# Mutating a minibinder against a four helix bundle protein

The target is a four helix bundle protein from Gammaproteobacteria.

Target sequence: MTTNQLPEIAKKAERLLIDIEQAVRGFVRYHKYTLGTDLRTQAMAIVRLCHRAWRDRSRQLHWVSELIWAIDELKLSLQLGSQLKAFKNFSQFERLIRAAEEVGRSAGGWKRQLHRKGQNSGTAPGRERAQILSGQATSTRGVNP

Starting binder sequence: DDDLARLLRFFENDNVSADRVFRYLERLLRYLIRHPDDDDEGESVLESIRKLARVMIRYLRRTGDRRNARRFERLLRRVEAALRRARRRS

Structure prediction before any mutation:
């Protein structure tokens, strides 16, 4: 998880942002300036939170928790877009929601790994880290979610 | 109807609040009212809001969330008024 290289979750988030930008270009103006603005802003925030969580090690659990919240916000906006017929077709929506879900699974795994480290390493330096119980860490020994 | 039911179950599983859906639909409605074009795209978007609001009212009544159901009922009346205004311009 913690390396000098950008983690895989950030790469997934960056791809998601690119795909969302491409989809928003096809929105009619009423969706482009409402839903489209939200989608782009939310996708950019997810990328920024991935980078912040990677760089601010003293508050990683806080930033990953914010990241999970931001992903849930994006997933809602995507679902609203589907219901409001903003996307070109269902396949375009489905590809985006699957990509958002993948980033979400990675963030959840990251959070669980950080919670285990905090329990195993004694006192965590930060505070505000919510009492977050993680599931087991499958395939999380790596540097990725 | 089946597609909608599947999507509503997604909202439930992700702890999506009716308030977030309402605020988005209200913002979209305000945008449409402030930009009163006579094109078919604006009317089509208003119809989409109407459909989703009706689904949300049915869901919220079924789950006992009367406060949010009334919010969506008021939103629906605003959408219908906007539709009438748009159709008079045509």
């Amino acid at each position: 998880m913690t390396t000098n290289q950008l983690p895989e979750i950030a790469k997934k988030a960056e791809r998601l942002l690119i795909d969302i930008e491409q989809a928003v270009r096809g929105f009619v103006r009423y969706h482009k300036y409402t839903l489209g603005t939200d989608l782009r802003t939310q996708a950019m925030a997810i990328v920024r939170l991935c980078h912040r969580a990677w760089r601010d090690r003293s508050r990683q659990l806080h930033w990953v928790s914010e990241l999970i919240w931001a992903i849930d916000e994006l997933k809602l906006s995507l679902q609203l877009g589907s219901q409001l017929k903003a996307f070109k077709n269902f396949s375009q929506f489905e590809r985006l929601i699957r990509a958002a879900e993948e980033v979400g699974r990675s963030a959840g795994g990251w959070k669980r790994q950080l919670h285990r480290k905090g329990q195993n390493s004694g006192t965590a330096p930060g505070r505000e880290r919510a009492q977050i119980l993680s599931g087991q860490a499958t395939s999380t020994r790596g540097v990725n979610p | 109807d089946d597609d909608l039911a599947r999507l509503l179950r997604f909202f439930e599983n992700d702890n999506v609040s009716a308030d977030r859906v309402f605020r988005y639909l209200e913002r979209l409605l305000r945008y449409l009212i402030r930009h009163p074009d006579d094109d078919d795209e604006g009317e089509s978007v208003l119809e989409s809001i109407r459909k989703l609001a009706r689904v949300m009212i049915r869901y919220l009544r079924r789950t006992g969330d009367r406060r949010n159901a009334r919010r969506f009922e008021r939103l629906l009346r605003r959408v219908e008024a906007a539709l009438r205004r748009a159709r008079r311009r045509s």

Every structure and binding effect here is a computed prediction, presumably a reasonable guess but never a measurement.

## 1. R27G+D39G

The starting binder is our first working design. Its R27, on helix 2, forms a salt bridge with target D38, while its loop residue D39 grazes target R29 and Y30. When you put R27G+D39G into the binder, predicted affinity falls, so neither mutation is kept.

Neither glycine holds a contact, and the binder shifts on the target. Losing the salt bridge is a plausible cause, and glycine may also destabilize the helix.

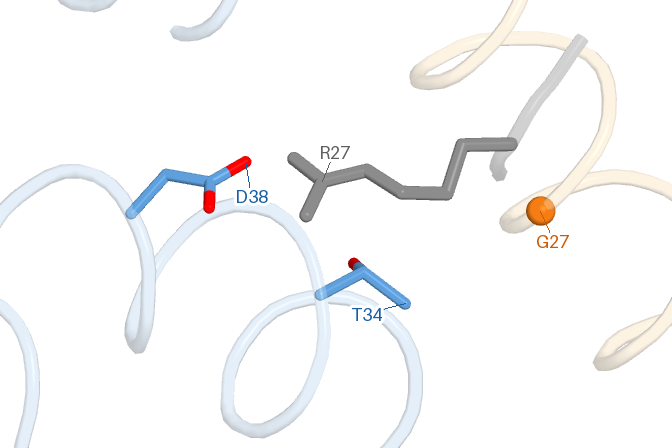
R27G near target T34 and D38, with the old side chain in gray, the new in orange and target residues in blue. These views use one predicted model apiece and draw its polar contacts as dashes; a bond that most other predictions lack is treated as absent in the text.

## 2. L4E+F10L+L52Y

On binder helix 1, L4 brushes target Q83 and F10 lies against target K75 and Q79. On helix 3, L52 meets target Q83 and L84. The L4E+F10L+L52Y variant shows reduced predicted binding and is dropped.

Binder E4 remains marginal, L10 keeps only target Q79, and Y52 trades target L84 for L80. Leucine may cover the surface less well than the ring, but the mutations cannot be judged separately.

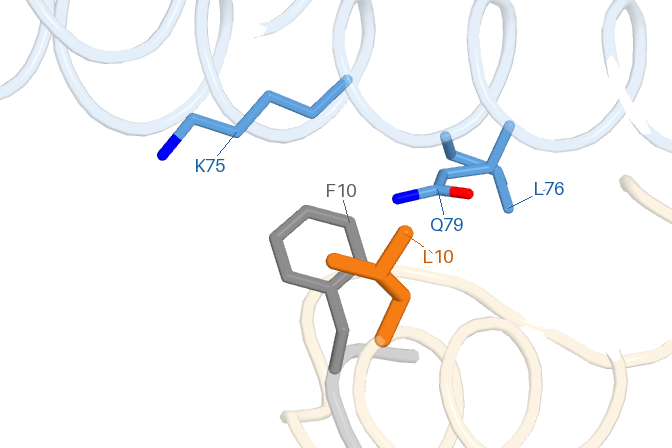
F10L near target K75, L76 and Q79, with the old binder laid onto the new pose.

## 3. S48F

Binder S48, on helix 3, sits against target L84. In the modelled complex, the S48F variant binds far less favorably than the working design, so serine stays.

The binder can no longer be placed reliably on the target. A phenyl ring probably needs more room than this position offers.

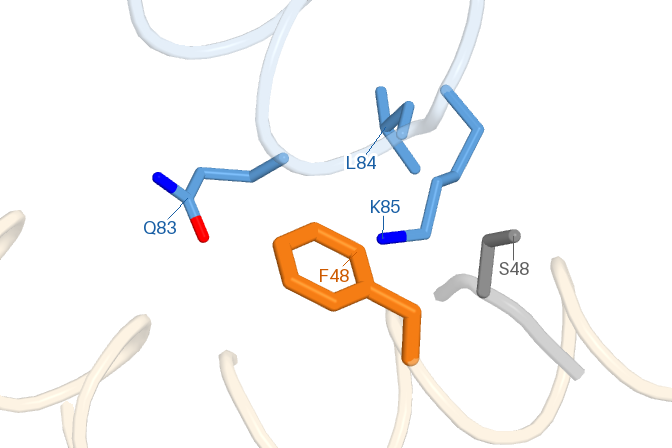
S48F near target Q83, L84 and K85.

## 4. L7F

Binder L7, on helix 1, rests on target Q83. The L7F form is predicted to grip the target more tightly and becomes the working design.

F7 reaches target Q79 and L80 as well as Q83. The broader ring likely buries more surface, outweighing the contacts lost by binder V21 and L52.

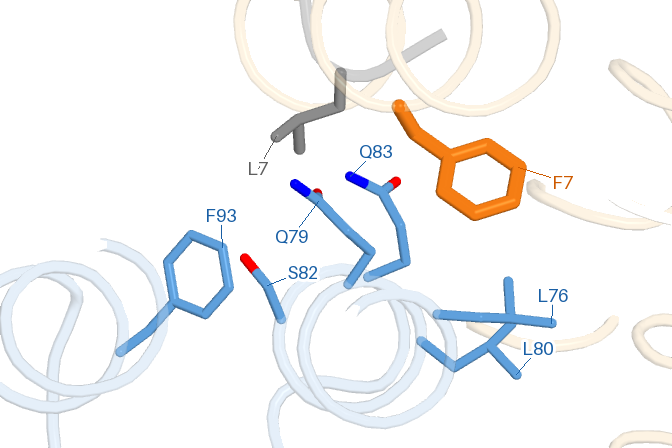
L7F among target L76, Q79, L80 and Q83.

## 5. L25D+H35Y

Binder L25, on helix 2, contacts target L84, and loop residue H35 skims target Y30. With L25D+H35Y in place, computed binding falls sharply, and the pair is discarded.

D25 makes only glancing contact with target L80 and L84, and Y35 finds no lasting partner. The likelier culprit is aspartate, because burying a charge beside leucines is costly.

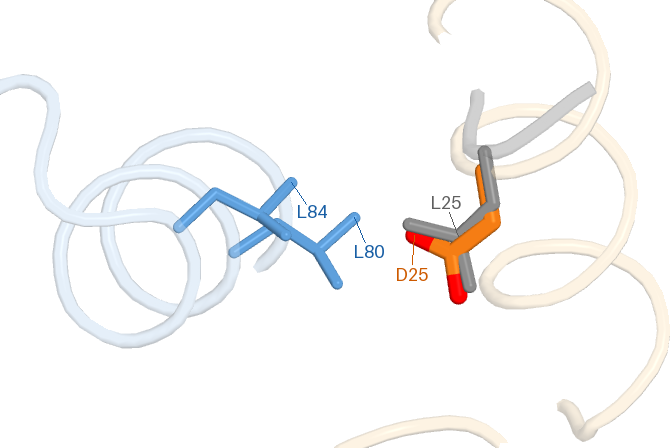
L25D beside target L80 and L84.

## 6. D3N+D14Y+V45I

Binder D3, on helix 1, makes a backbone hydrogen bond to target Q83. Loop residue D14 grazes target K75, and V45, on helix 3, touches target H31. From what the model says, D3N+D14Y+V45I likely has little effect on binding, and the working design stands.

N3 adds a hydrogen bond to target S82, Y14 meets target D72, and I45 extends to target Y30. These added contacts bring no evident net benefit.

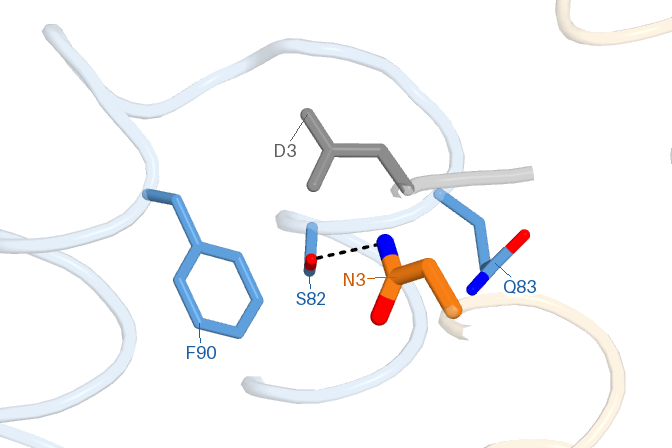
D3N near target S82, Q83 and F90.

## 7. F7P+R20S

Binder F7 covers target Q79, L80 and Q83, while R20, on helix 2, lies along target E73 and L76. When you put F7P+R20S into the binder, expected affinity falls, so both are left behind.

P7 retains only target Q83, and S20 scarcely reaches target L76. Both shorter side chains give up packing, and proline may also distort helix 1.

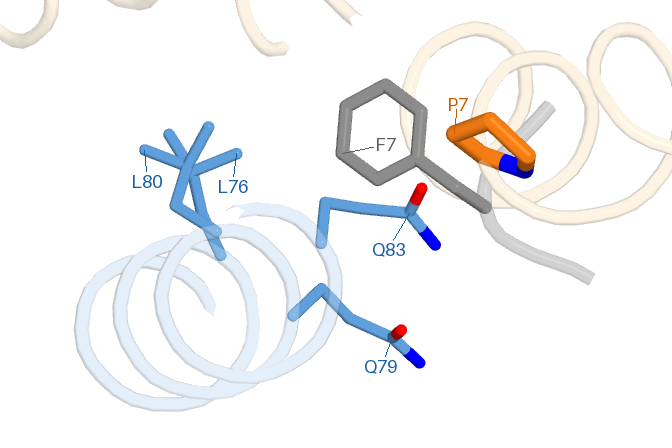
F7P near target L76, Q79, L80 and Q83.

## 8. D3I+R20F+D39W

Binder D3 has its backbone bond to target Q83, R20 contacts target E73 and L76, and D39 brushes target Y30. The D3I+R20F+D39W variant shows weaker modelled binding and is not kept.

I3 adds packing against target Q83, F20 keeps the arginine's partners, and W39 leans on target Y30. Elsewhere, contacts with target V28 and H31 disappear. Those losses may matter, as may placing a nonpolar ring beside the charge of target E73.

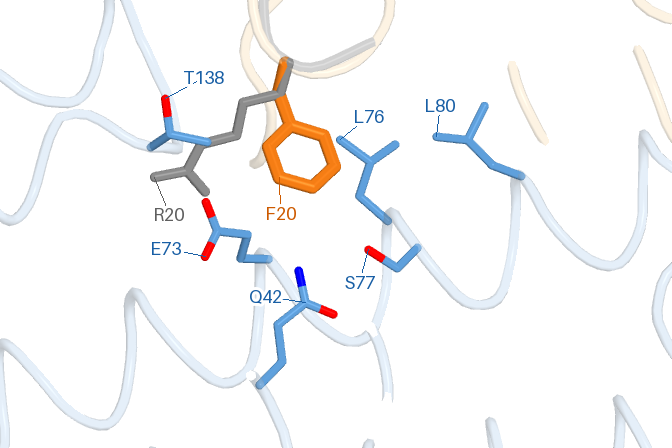
R20F near target E73, L76 and S77, with the old binder laid onto the new pose.

## 9. D39G

Binder D39 sits in a loop, just within reach of target Y30. In the computed complex, the D39G variant binds about as favorably as the working design, which keeps its aspartate.

G39 has no stable contact, while binder E41 gains a hydrogen bond to target Y30. The aspartate appears dispensable, which points to R27G as the main cost in design 1, although that design lacks L7F.

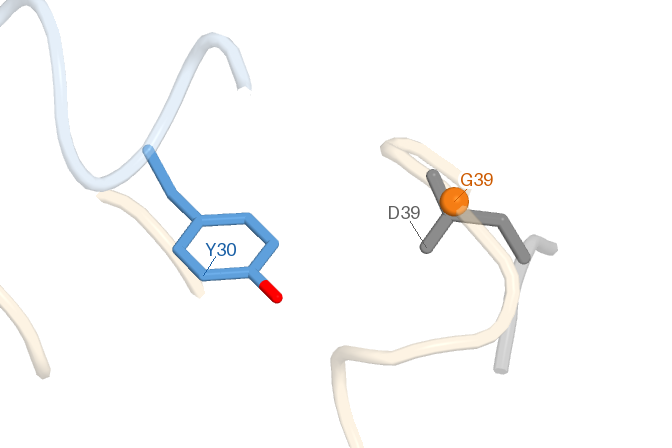
D39G beside target Y30.

## 10. F10E+V21L+L52N

Binder F10 spans target K75, L76 and Q79. V21, on helix 2, lightly touches target L76 and L80, and L52 skims target L80 and Q83. The F10E+V21L+L52N form is predicted to grip far less tightly and is rejected.

No dependable binding arrangement emerges, so contacts cannot explain the result. Replacing hydrophobic side chains with polar ones could be responsible, as could extra bulk at binder position 21.

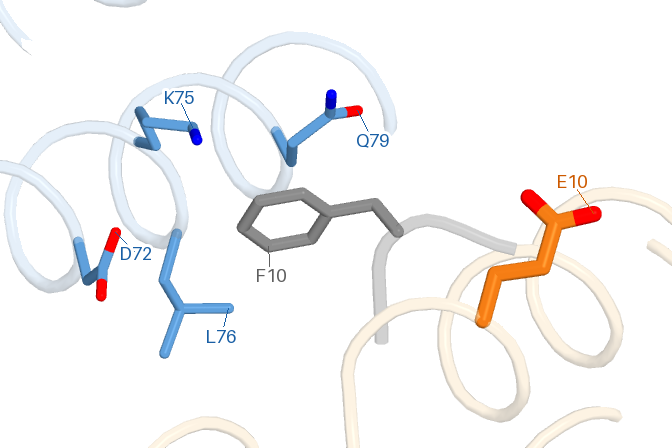
F10E near target D72, K75, L76 and Q79, with the variant laid onto the earlier design's pose.

## 11. L25V+S48W

Binder L25 and S48 both rest against target L84. With L25V+S48W in place, predicted binding falls steeply, and neither is carried forward.

V25 loses hold of the target. W48 contacts target Q83 and L84 and hydrogen bonds to the Q83 backbone, but binder F7 and F10 lose some packing. As in design 3, a large ring at position 48 may crowd the interface, and the shorter valine may add to the damage.

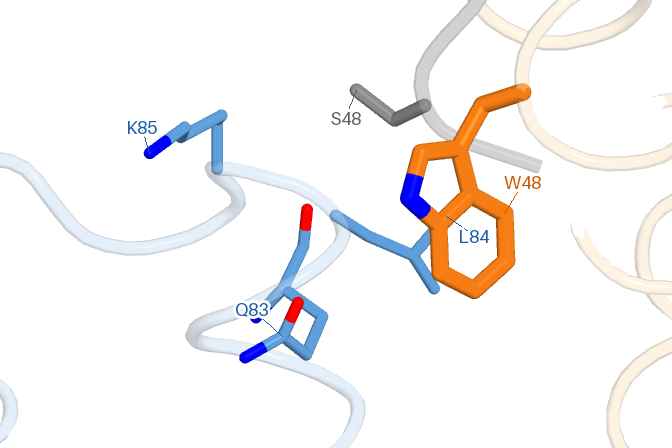
S48W near target Q83, L84 and K85.

## 12. L4Y+Y31F

Binder L4 lies against target Q83. Y31, on helix 2, hydrogen bonds to target R29 and nestles among target R29, Y30, Y33 and T34. From what the model says, L4Y+Y31F likely enhances binding, and both join the working design.

Y4 still touches target Q83, while F31 keeps target Y30, Y33 and T34 but releases R29. The contacts do not explain the gain, though they suggest the hydroxyl at position 31 is unnecessary.

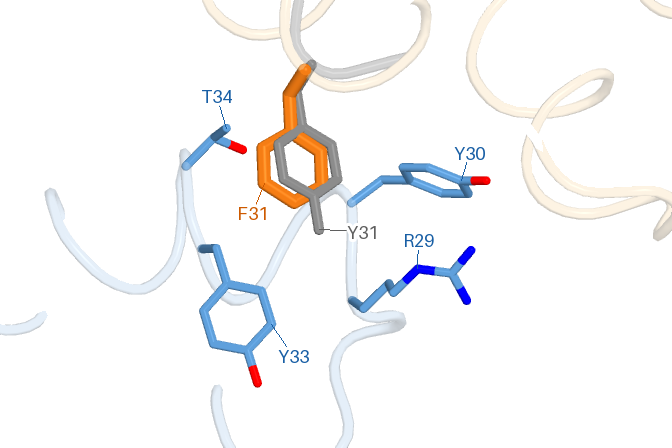
Y31F among target R29, Y30, Y33 and T34.

## 13. R20Q+Y24L+R27K

These mutations run along binder helix 2. R20 forms a salt bridge with target E73 and touches target L76. Y24 contacts target T34, L35, L80 and L84, hydrogen bonding to T34 and the L35 backbone. R27 pairs with target D38. When you put R20Q+Y24L+R27K into the binder, predicted affinity rises, and this becomes the working design.

Q20 lies along target E73 and L76, hydrogen bonding to the E73 backbone and to target S77. L24 fits against target T34, L35 and L80. K27 preserves the salt bridge and adds target T34. Binder F11 and V21 also gain packing, so the smaller side chains may together let the binder settle closer.

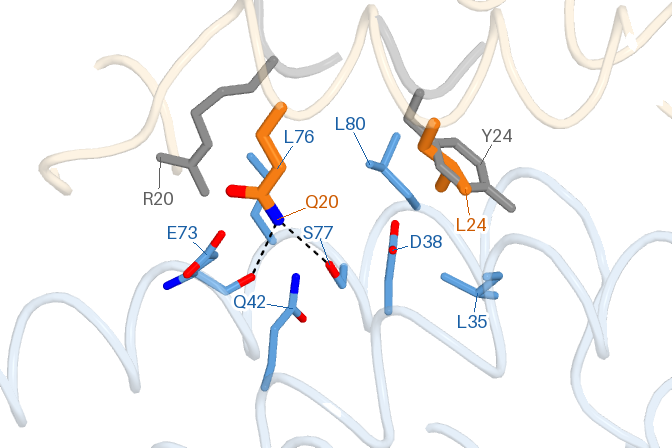
Y24L and R20Q near target L35, E73, L76, S77 and L80.

## 14. F7S+Q20M

Binder F7 now covers target L76, L80 and Q83, and Q20 hydrogen bonds to target E73 and S77. The F7S+Q20M variant shows greatly reduced predicted binding and is dropped.

S7 hardly reaches target Q83. M20 touches target E73, L76 and S77 but makes no hydrogen bonds. Lost aromatic packing and lost polar contacts may both contribute.

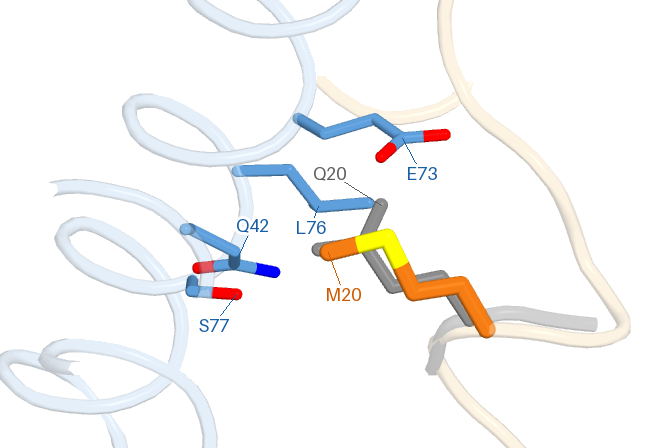
Q20M near target Q42, E73, L76 and S77.

## 15. G42A

Binder G42, on helix 3, has no persistent contact with the target. In the modelled complex, the G42A variant binds about as favorably as the working design, and glycine remains.

The added methyl group only grazes target Y30, probably too little to matter.

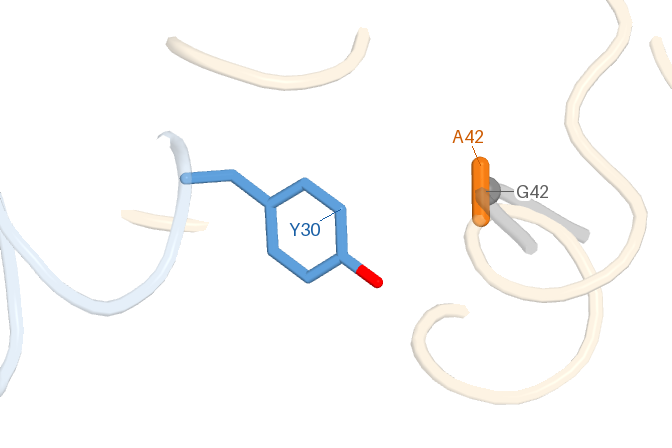
G42A beside target Y30.

## 16. V21L

Binder V21 now sits against target L76 and L80. The V21L form is expected to grip the target far less tightly, so valine stays.

L21 keeps only target L80. Binder L24 loses target T34, and binder L25 and L28 lose target L84, despite some new contacts nearby. The longer side chain likely disturbs the seating of helix 2, which may also contribute to the result of design 10.

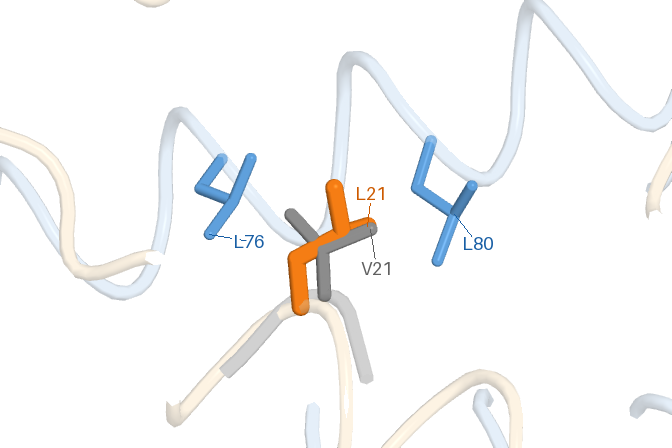
V21L beside target L76 and L80.

## 17. F11N+D14Y+L24Y

Binder F11, on helix 1, touches target L76, D14 has no regular partner, and L24 contacts target T34, L35 and L80. With F11N+D14Y+L24Y in place, computed binding falls sharply, and the working design is unchanged.

N11 loses contact. Y14 reaches target K75, I97 and E101, and Y24 hydrogen bonds to target S77, yet binder F7 lets go of target L80 and Q83. Since D14Y is tolerated in design 6, the missing ring at 11 or the restored bulk at 24 is the likelier cause.

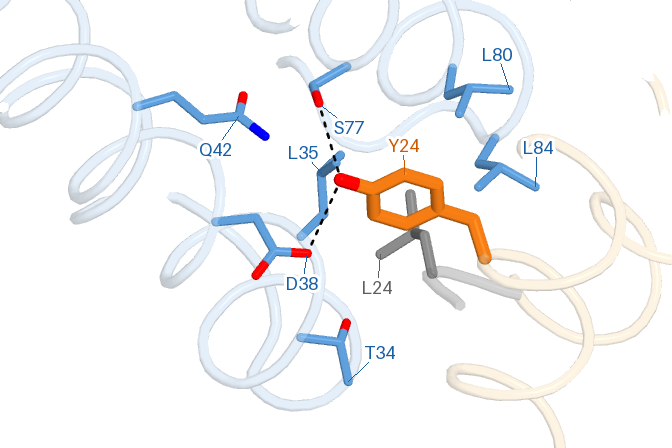
L24Y near target T34, L35, D38, S77 and L80.

## The resulting binder

The best overall is design 13, which carries L4Y+L7F+R20Q+Y24L+R27K+Y31F and is predicted to bind far better than the starting binder.

Final sequence: DDDYARFLRFFENDNVSADQVFRLLEKLLRFLIRHPDDDDEGESVLESIRKLARVMIRYLRRTGDRRNARRFERLLRRVEAALRRARRRS

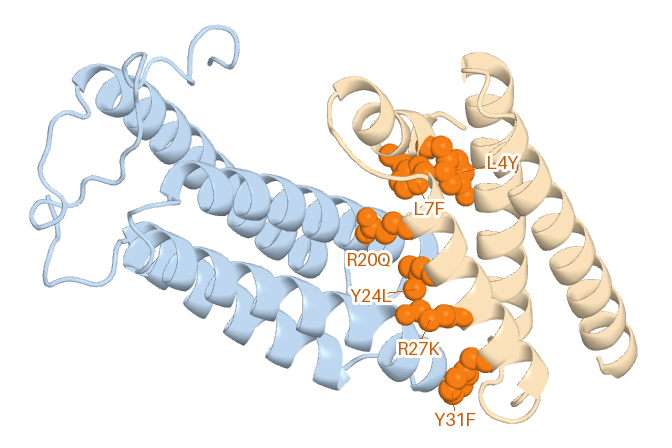
The whole final complex, with the target in pale blue, the binder in pale orange and side chains that differ from the start as orange spheres.

## What the target wants

The predictions favor closely fitted hydrophobic cover over target L76, L80 and L84. Binder helix 1 supplies phenylalanines at 7, 10 and 11, with the clearest evidence for F7. Helix 2 supplies compact V21 and leucines at 24, 25 and 28, supported by L52 on helix 3. At the edges, binder Y4 meets target Q83 and binder F31 meets target Y30 and Y33, a pair favored together.

Polar positions appear to need matched partners: glutamine at 20 for hydrogen bonds to target E73 and S77, and a positive charge at 27 for target D38.

The predictions argue against leucine at binder position 21 and large rings at 48. Less directly, because the mutations come in groups, they disfavor smaller or polar replacements at 7, 10, 11 and 25. Extra contacts at 3, 14 and 39 show no predicted benefit, so preserving the central fit comes first.